# An antibody Fv against an ArnR1-like winged helix-turn-helix protein

Our target was an ArnR1-like winged helix-turn-helix domain-containing protein from unclassified Euryarchaeota: MPPRFQSYRQWAEEVAPQLHAALSGEREISPQLPRTEAWLALCLFFGDSPLPLRDVIQMADGIEHAVPNPEEIAWGFLRLRTRGWLVEQEDRYGLTREGRRVIESVVGEGTVLDRMERLEVWTLAHPPPSDE

We began with this Fv, its heavy chain (HC) and light chain (LC) each numbered sequentially: VH: EVQLQESGPSLVKPSQTLSLTCSVTGDSIRLDIWSWIRKFPGNKLEYMGYIDFDESTAYHPSLKSRISITRDTSKNQYYLQLNSVTTEDTATYYCASFSEGVWGAGTTVTVSS VL: DIVLTQSPATLSVTPGDSVSLSCRASQSVSNKLHWYQQKSHESPRLLIKYATESMSGIPSRFSGSGSGTDFTLSINSVETEDFGMYFCQQKKSSPITFGGGTKLEIK

Predicted starting complex, target first:
Amino acid sequence: MPPRFQSYRQWAEEVAPQLHAALSGEREISPQLPRTEAWLALCLFFGDSPLPLRDVIQMADGIEHAVPNPEEIAWGFLRLRTRGWLVEQEDRYGLTREGRRVIESVVGEGTVLDRMERLEVWTLAHPPPSDE
Amino acid sequence: EVQLQESGPSLVKPSQTLSLTCSVTGDSIRLDIWSWIRKFPGNKLEYMGYIDFDESTAYHPSLKSRISITRDTSKNQYYLQLNSVTTEDTATYYCASFSEGVWGAGTTVTVSS
Amino acid sequence: DIVLTQSPATLSVTPGDSVSLSCRASQSVSNKLHWYQQKSHESPRLLIKYATESMSGIPSRFSGSGSGTDFTLSINSVETEDFGMYFCQQKKSSPITFGGGTKLEIK
């Protein structure tokens, strides 16, 4: 676990620089963790409109009782952007219409546990496109 | 700091509806998932259900016909309603975040004639 | 429903002893197994999430191990404040279920 944070706002400010660097093209996609992408995607899916990073972190903590670390945030959002599913509006993040429709069909109905597992399985089976 | 407090009757008659309120302070309930859990005499725990970010709910199958969990973000409260109670519903009722890092103190409800 | 069987039902020990509490699941829960402590007249407290991950502020004498169907909570050098009930919980599939508990009591 990272050191105990004092607030979701403070943690968002601490992780934002690495996220911004990744989304500006200064970082390459890590080979790790379709689960991390699924986790953040589910948070964005519950939002009707783009969310501040602070809200995404709070929702992520509510699902897993773990705040995502800087690499998890950066890597997960970069994978979503690579799919063409990430909406970025200043420091707010959401899903494109296409991304939302795909995620909705994958997660289906049921508990948050069922939805998270389905999205994890799907994400493992369908990695984002890789261009070299 | 997030804190949860249950409130409601301590005694309910059979066939009546049990209604409990969880008051949340320290943060908004809008951005979390909120649960009701009960502990029976004899130390058995049952996860009753929860309400999601979008107000969709998930309930224990044995309770599905009688349970309702709702929320009111303007009051920062969420609620349990359990219809048609019997003596077998006597328990200590807890509200808790879904991650279960934060719990209320619990409220003991006795169902008796 | 996934049934969680905890053993022993009661464990009587002297402070300073090291103990292990068992939780067995009726089918695989992967690592989605959590451990709770409940002392008399208190709310449950989450100790360990995902089988092995200690919650912030939990003393280092508590540790969790296992995956799949067999899980263990270990307490090295039990202190007087540790006596009470311990429950395992699975969040792999609905309904979410708890084990029957292990009572840790003073000998």
């Amino acid at each position: 676990m990272p050191p105990r944070f004092q607030s979701y706002r403070q943690w968002a400010e601490e992780v934002a620089p690495q996220l911004h660097a990744a989304l500006s093209g200064e970082r390459e996609i890590s080979p790790q963790l379709p689960r991390t992408e699924a986790w953040l995607a589910l948070c964005l899916f519950f939002g009707d409109s783009p969310l501040p990073l602070r809200d995404v972190i709070q929702m992520a903590d509510g699902i897993e009782h773990a705040v995502p670390n800087p690499e998890e945030i950066a890597w997960g959002f970069l994978r979503l952007r690579t799919r063409g599913w990430l909406v970025e509006q200043e420091d707010r993040y959401g899903l494109t219409r296409e991304g939302r429709r795909v995620i909705e069909s994958v997660v289906g109905e049921g508990t948050v546990l069922d939805r998270m597992e389905r999205l994890e399985v799907w994400t493992l089976a369908h990695p984002p496109p890789s261009d070299e | 700091e997030v804190q949860l407090q249950e409130s409601g009757p301590s005694l309910v008659k059979p066939s009546q509806t049990l209604s409990l309120t969880c008051s949340v302070t320290g943060d908004s309930i809008r951005l979390d998932i909120w649960s009701w859990i009960r502990k029976f005499p004899g130390n058995k725990l049952e996860y009753m259900g929860y309400i999601d970010f979008d107000e969709s709910t998930a309930y224990h199958p044995s309770l599905k016909s009688r349970i309702s969990i709702t929320r009111d973000t303007s009051k920062n409260q969420y609620y349990l309603q359990l219809n048609s109670v019997t003596t077998e519903d006597t328990a200590t009722y807890y509200c808790a975040s879904f991650s279960e890092g934060v719990w209320g103190a619990g409220t003991t409800v006795t169902v008796s004639s | 429903d996934i049934v969680l069987t905890q053993s022993p039902a009661t464990l009587s020990v002297t402070p300073g002893d090291s103990v292990s509490l068992s939780c067995r699941a009726s089918q695989s829960v992967s690592n989605k197994l959590h451990w709770y402590q409940q002392k008399s007249h208190e709310s449950p407290r989450l100790l360990i999430k995902y089988a092995t991950e200690s919650m912030s502020g939990i003393p280092s004498r508590f540790s969790g191990s296992g995956s799949g169907t067999d899980f263990t909570l270990s307490i090295n050098s039990v202190e007087t404040e540790d006596f009470g009930m311990y429950f395992c919980q699975q969040k792999k599939s609905s309904p979410i279920t708890f084990g029957g508990g292990t009572k840790l009591e003073i000998k």

Every structure and binding effect I describe was predicted by computation, and none was measured.

## The heavy-chain loops and LC position 91

Swap in HC L31M + D52A + S99F, and the binder ended up far weaker in the prediction. In the template, our best design so far, HC L31 lay against the target's D55, Q58 and M59, HC D52 grazed its F46 and V112, and HC S99 rested on its H65. The variant had no reliable pose, so I cannot tell you which substitution mattered. We kept the template.

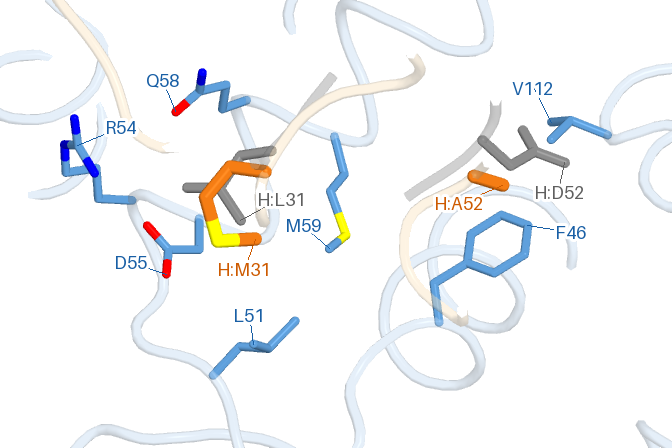
HC L31M + D52A near the target's F46, D55, Q58, M59 and V112, with old side chains in gray, new ones in orange and target residues in blue. Only one of the repeated predictions is pictured each time, with dashes for its possible hydrogen bonds; a bond that most other predictions lack is treated as absent in the text.

As a variant of the template, HC D32V + S99V + LC K91I was predicted to be a much weaker binder. The original residues met the target's G62, H65 and L113, respectively, and only the serine made more than a glancing contact. Three polar side chains became greasy, branched ones, which may have crowded the site or removed useful polarity, but there was no trustworthy pose to check.

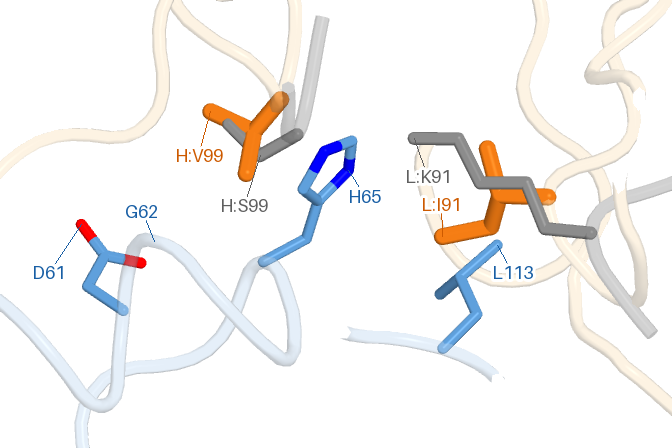
HC S99V + LC K91I beside the target's D61, G62, H65 and L113.

When the binder carried HC S28D, its predicted affinity rose. Serine and aspartate alike only brushed the target's Q58, so the contacts did not explain the gain. Longer-range attraction to the target's R54 was one possibility. This variant became the template.

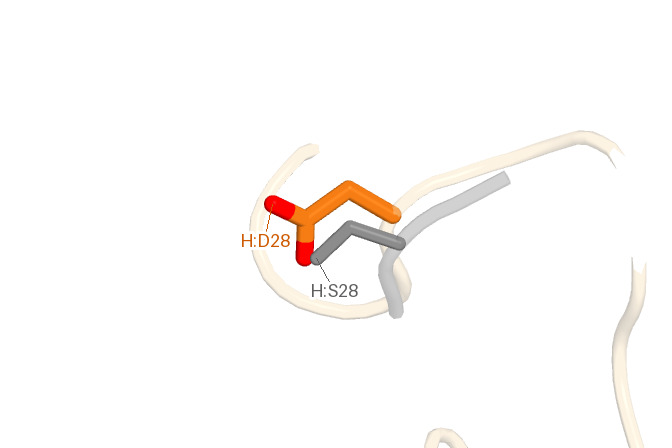
HC S28D, with no target residue near enough to be drawn.

Computed binding strength for the LC K91D variant seemed far lower than for the template. The lysine had only skimmed the target's L113, yet reversing its charge left no dependable pose. A residue with so little direct contact may still have shaped the local electrostatics or the neighboring loops.

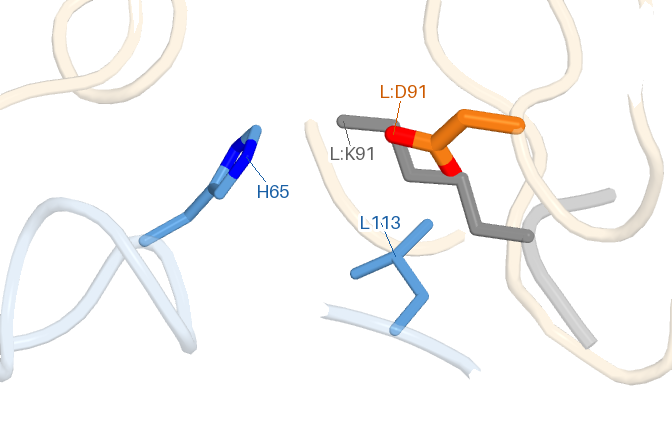
LC K91D beside the target's H65 and L113.

Swap in HC D27N, and the modelled binder ended up binding much like the template. Aspartate and asparagine both hydrogen-bonded to the target's Q58, which suggested that a polar group was enough here, charged or not. We kept the aspartate.

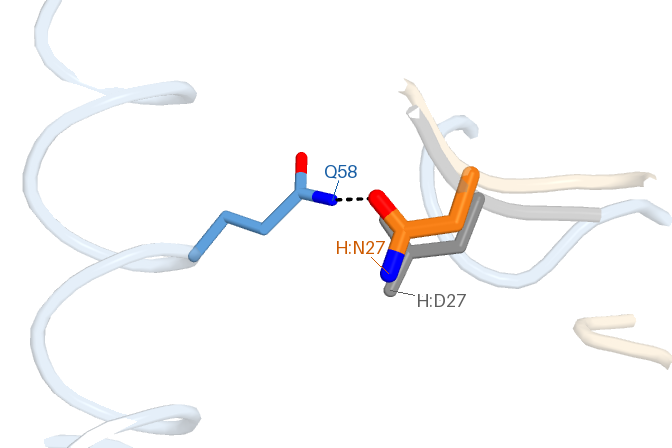
HC D27N beside the target's Q58.

## The hydrophobic patches and their rim

As a variant of the template, HC F98Y was a far weaker binder in the model. The phenylalanine had nestled against the target's V112 and L113, whereas the tyrosine only grazed those two, along with G62 and I63. Notice that the difference was a single hydroxyl. Burying one without a hydrogen-bond partner is costly, and this nonpolar spot probably had neither the partner nor the room.

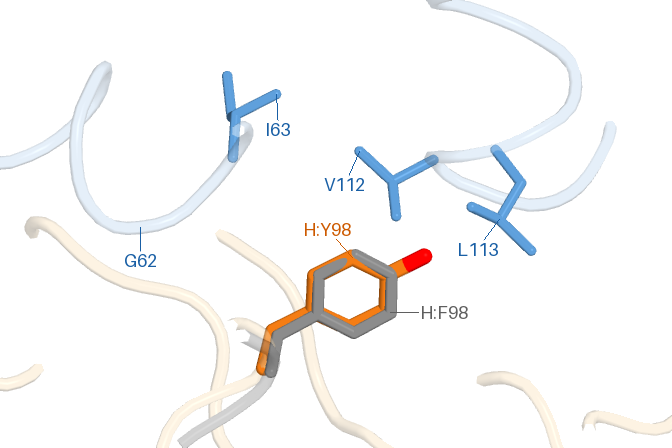
HC F98Y among the target's G62, I63, V112 and L113.

With HC S56N + LC K91D on board, predicted affinity fell sharply. HC position 56 went from no steady contact to brushing the target's G110 and R115, and LC D91 lightly touched its H65 and L113. Meanwhile HC F98 left the target's V112 and L113 for H65, and HC S99 traded a hydrogen bond to the target's H65 for one to Y8. Losing that hydrophobic packing plausibly hurt, although LC K91D had already fared badly alone.

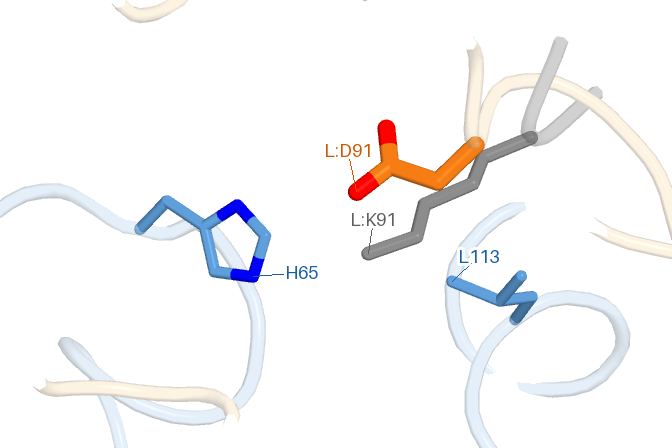
LC K91D, from the variant with HC S56N, beside the target's H65 and L113.

Modelled binding strength for the HC D52N variant seemed level with the template. Both side chains leaned on the target's F46, and a new hydrogen bond from LC S94 to the target's T111 brought no clear benefit. The charge appeared dispensable, and the template stayed.

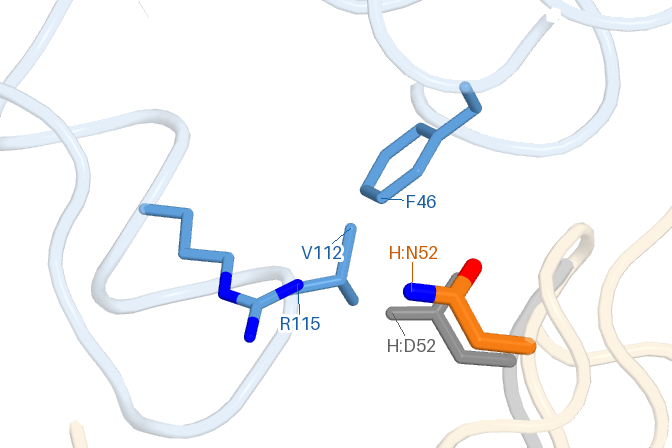
HC D52N near the target's F46, V112 and R115.

Swap in HC D54S, and the binder ended up about where the template was in predicted affinity. Serine kept the contact with the target's F46 but gave up a salt bridge to its R115. Elsewhere, LC K32 no longer sat close to the target's like-charged R35, so the two effects may have cancelled. We did not carry it forward.

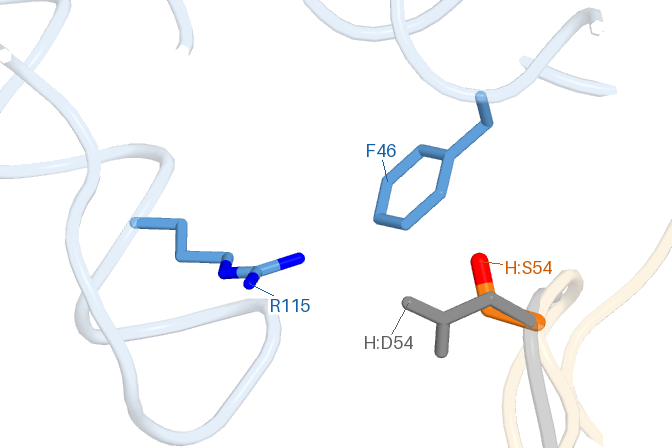
HC D54S beside the target's F46 and R115.

As a variant of the template, HC D28S + D32L + LC K92Y was expected to be a weaker binder. HC S28 still only brushed the target's Q58, while HC L32 settled against that residue. HC R30 gained a salt bridge to the target's D55, and HC Y50 a hydrogen bond to its T111. But LC Y92 could not replace the lysine's salt bridge to the target's E117. That loss and the undoing of HC S28D were both reasonable suspects.

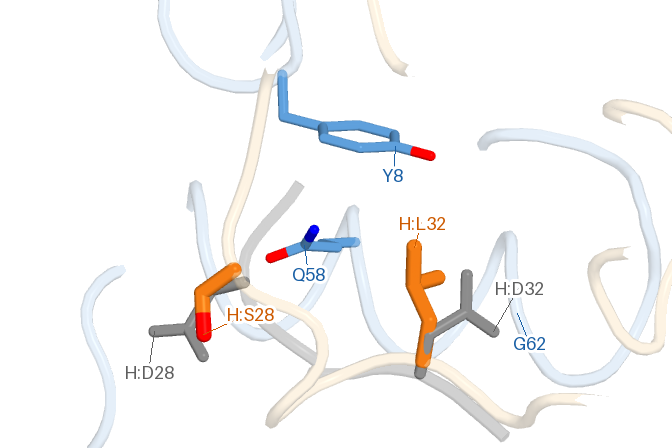
HC D32L + D28S near the target's Y8, Q58 and G62.

When the binder carried HC D27N + F53W + LC S93V, its computed affinity dropped steeply. The tryptophan covered the same target residues as the phenylalanine, F46, M59 and I63, and LC position 93 still just grazed the target's L113. However, HC N27 lost the hydrogen bond to the target's Q58, and both HC S99 and LC M55 lost interactions with its H65. Since HC D27N had been neutral alone, the bigger ring may have shifted the binder, though the valine could also have contributed.

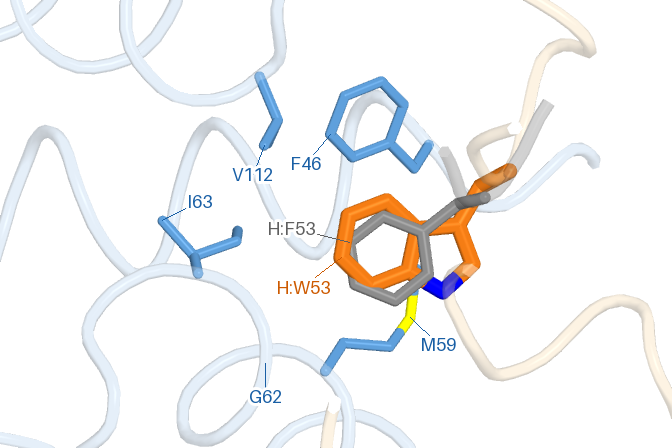
HC F53W against the target's F46, M59, G62, I63 and V112.

## The target's G110–T111 loop and H65

Predicted binding strength for the HC I33V + S56N + LC S93T variant seemed higher than for the template. HC V33 kept the contact with the target's V112, while LC T93 had no steady partner. HC N56, long enough to reach where serine had not, hydrogen-bonded to the backbone of the target's G110 and lay against T111. HC Y50 moved from the target's V112 to L113 and bonded to T111, HC D52 closed in on V112, and HC S99 loosened its hold on the target's H65.

An exposed loop backbone is a natural partner for an amide, but the asparagine had made no such bond alongside LC K91D, so context probably mattered. All three substitutions entered the template together.

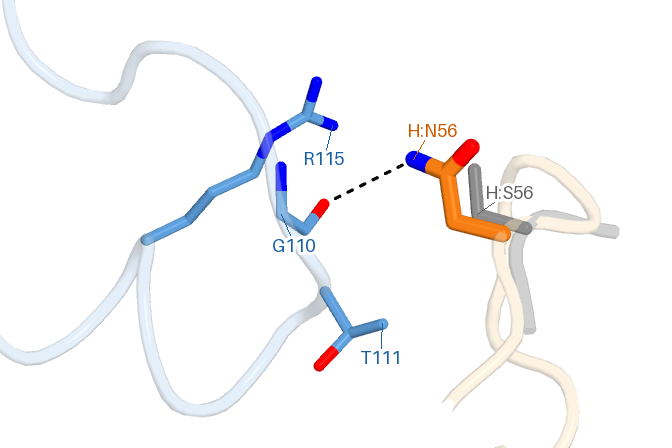
HC S56N beside the target's G110, T111 and R115.

Swap in HC F53L + N56L + LC K91S, and the binder ended up much weaker by prediction. These substitutions removed the ring on the target's F46, M59 and I63, the amide bonded to its G110, and a lysine that by now hydrogen-bonded to its H65. With no credible pose, I could not apportion the loss.

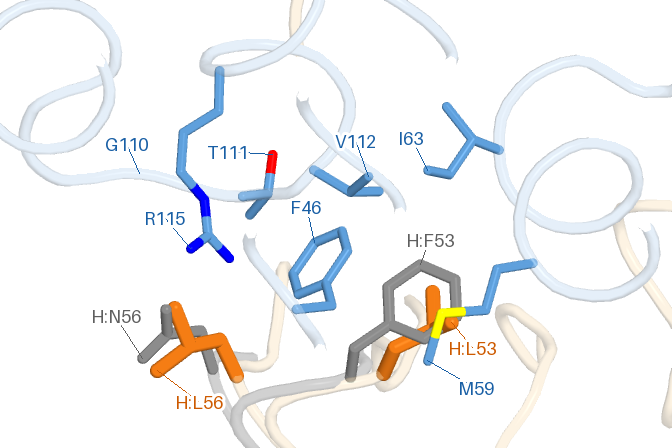
HC F53L + N56L near the target's F46, M59, I63, G110, T111 and V112.

As a variant of the template, HC S99I + LC K49L was modelled as a far weaker binder. Both new side chains pressed on the target's H65, which HC S99 had only skimmed, but leucine could not make the lysine's hydrogen bond to that residue's backbone. Farther off, HC D52 lost its backbone bond and packing with the target's V112, and HC Y50 slid from the target's L113 back to V112. Extra hydrophobic contact apparently did not pay for the lost polar bonds.

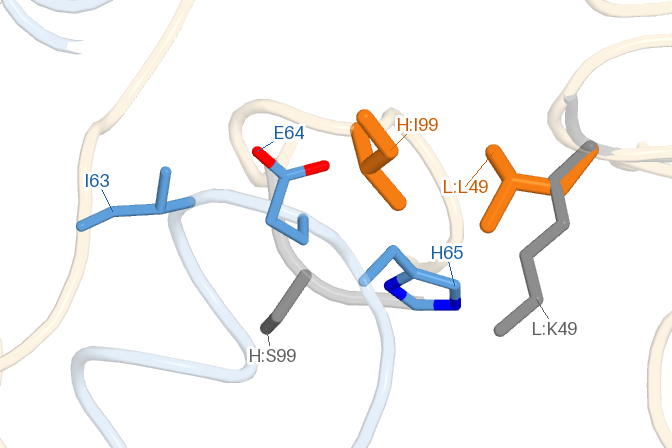
HC S99I + LC K49L beside the target's I63, E64 and H65, with the old binder superimposed on the new pose.

When the binder carried LC K91D + P95V, its predicted affinity rose. LC D91 gave up the lysine's hydrogen bond to the target's H65 and merely brushed H65 and L113, and neither proline nor valine at LC position 95 made steady contact. The gains lay elsewhere: HC N56 settled onto the target's G110, LC L46 met its H65, and LC K49 bonded to the backbone of its E64.

Remember that LC K91D had twice been in much weaker predicted binders. Replacing the proline may have let the loop accommodate it, or the newer template may have done so. Both substitutions were kept.

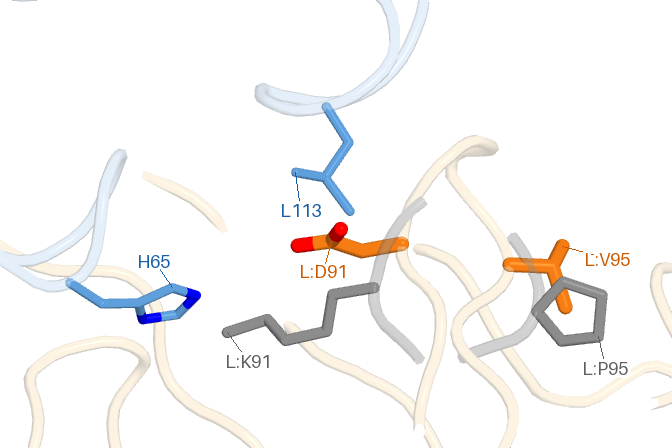
LC K91D + P95V near the target's H65 and L113.

## The whole interface

That variant was the best overall, with a confidently modelled interface and far stronger predicted binding than the start. It carried HC S28D + I33V + S56N and LC K91D + S93T + P95V: VH: EVQLQESGPSLVKPSQTLSLTCSVTGDDIRLDVWSWIRKFPGNKLEYMGYIDFDENTAYHPSLKSRISITRDTSKNQYYLQLNSVTTEDTATYYCASFSEGVWGAGTTVTVSS VL: DIVLTQSPATLSVTPGDSVSLSCRASQSVSNKLHWYQQKSHESPRLLIKYATESMSGIPSRFSGSGSGTDFTLSINSVETEDFGMYFCQQDKTSVITFGGGTKLEIK

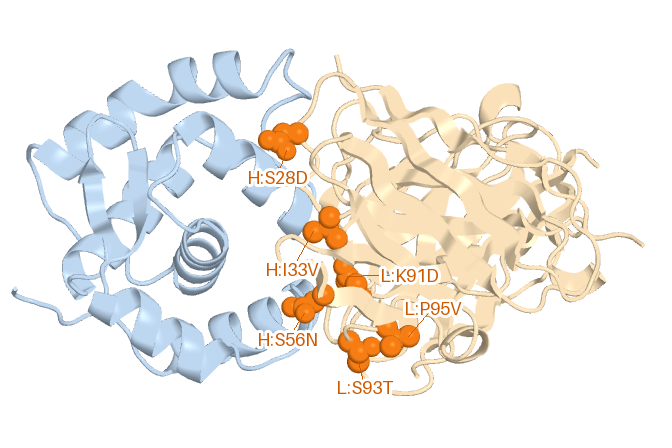
The final complex, with the target in pale blue, the binder in pale orange and the side chains that differ from the start as orange spheres.

So what did this target want? The predictions favored a nonpolar core: HC F53 on the target's F46, M59 and I63, HC L31 on its D55, Q58 and M59, HC V33 on its V112, and HC F98 and LC I96 on its L113. Around that core, they favored hydrogen-bonding side chains, with HC Y50, D52 and N56 along the target's G110 to V112, and HC S99, LC K49 and LC Y50 at its G62 and E64.

At the rim, the favored design paired HC D27 and D54 with the target's R54 and R115, and LC K92 and K32 with its E117 and E120. Aspartate was preferred to serine at HC position 28, while HC positions 27, 52 and 54 each tolerated a neutral polar residue.

The predictions argued most directly against a hydroxyl on HC F98. They also disfavored resizing HC F53 or making HC S99 hydrophobic, though those substitutions were only seen in combinations. And they favored LC D91 only alongside LC V95 in the later template, so I would not transfer it alone.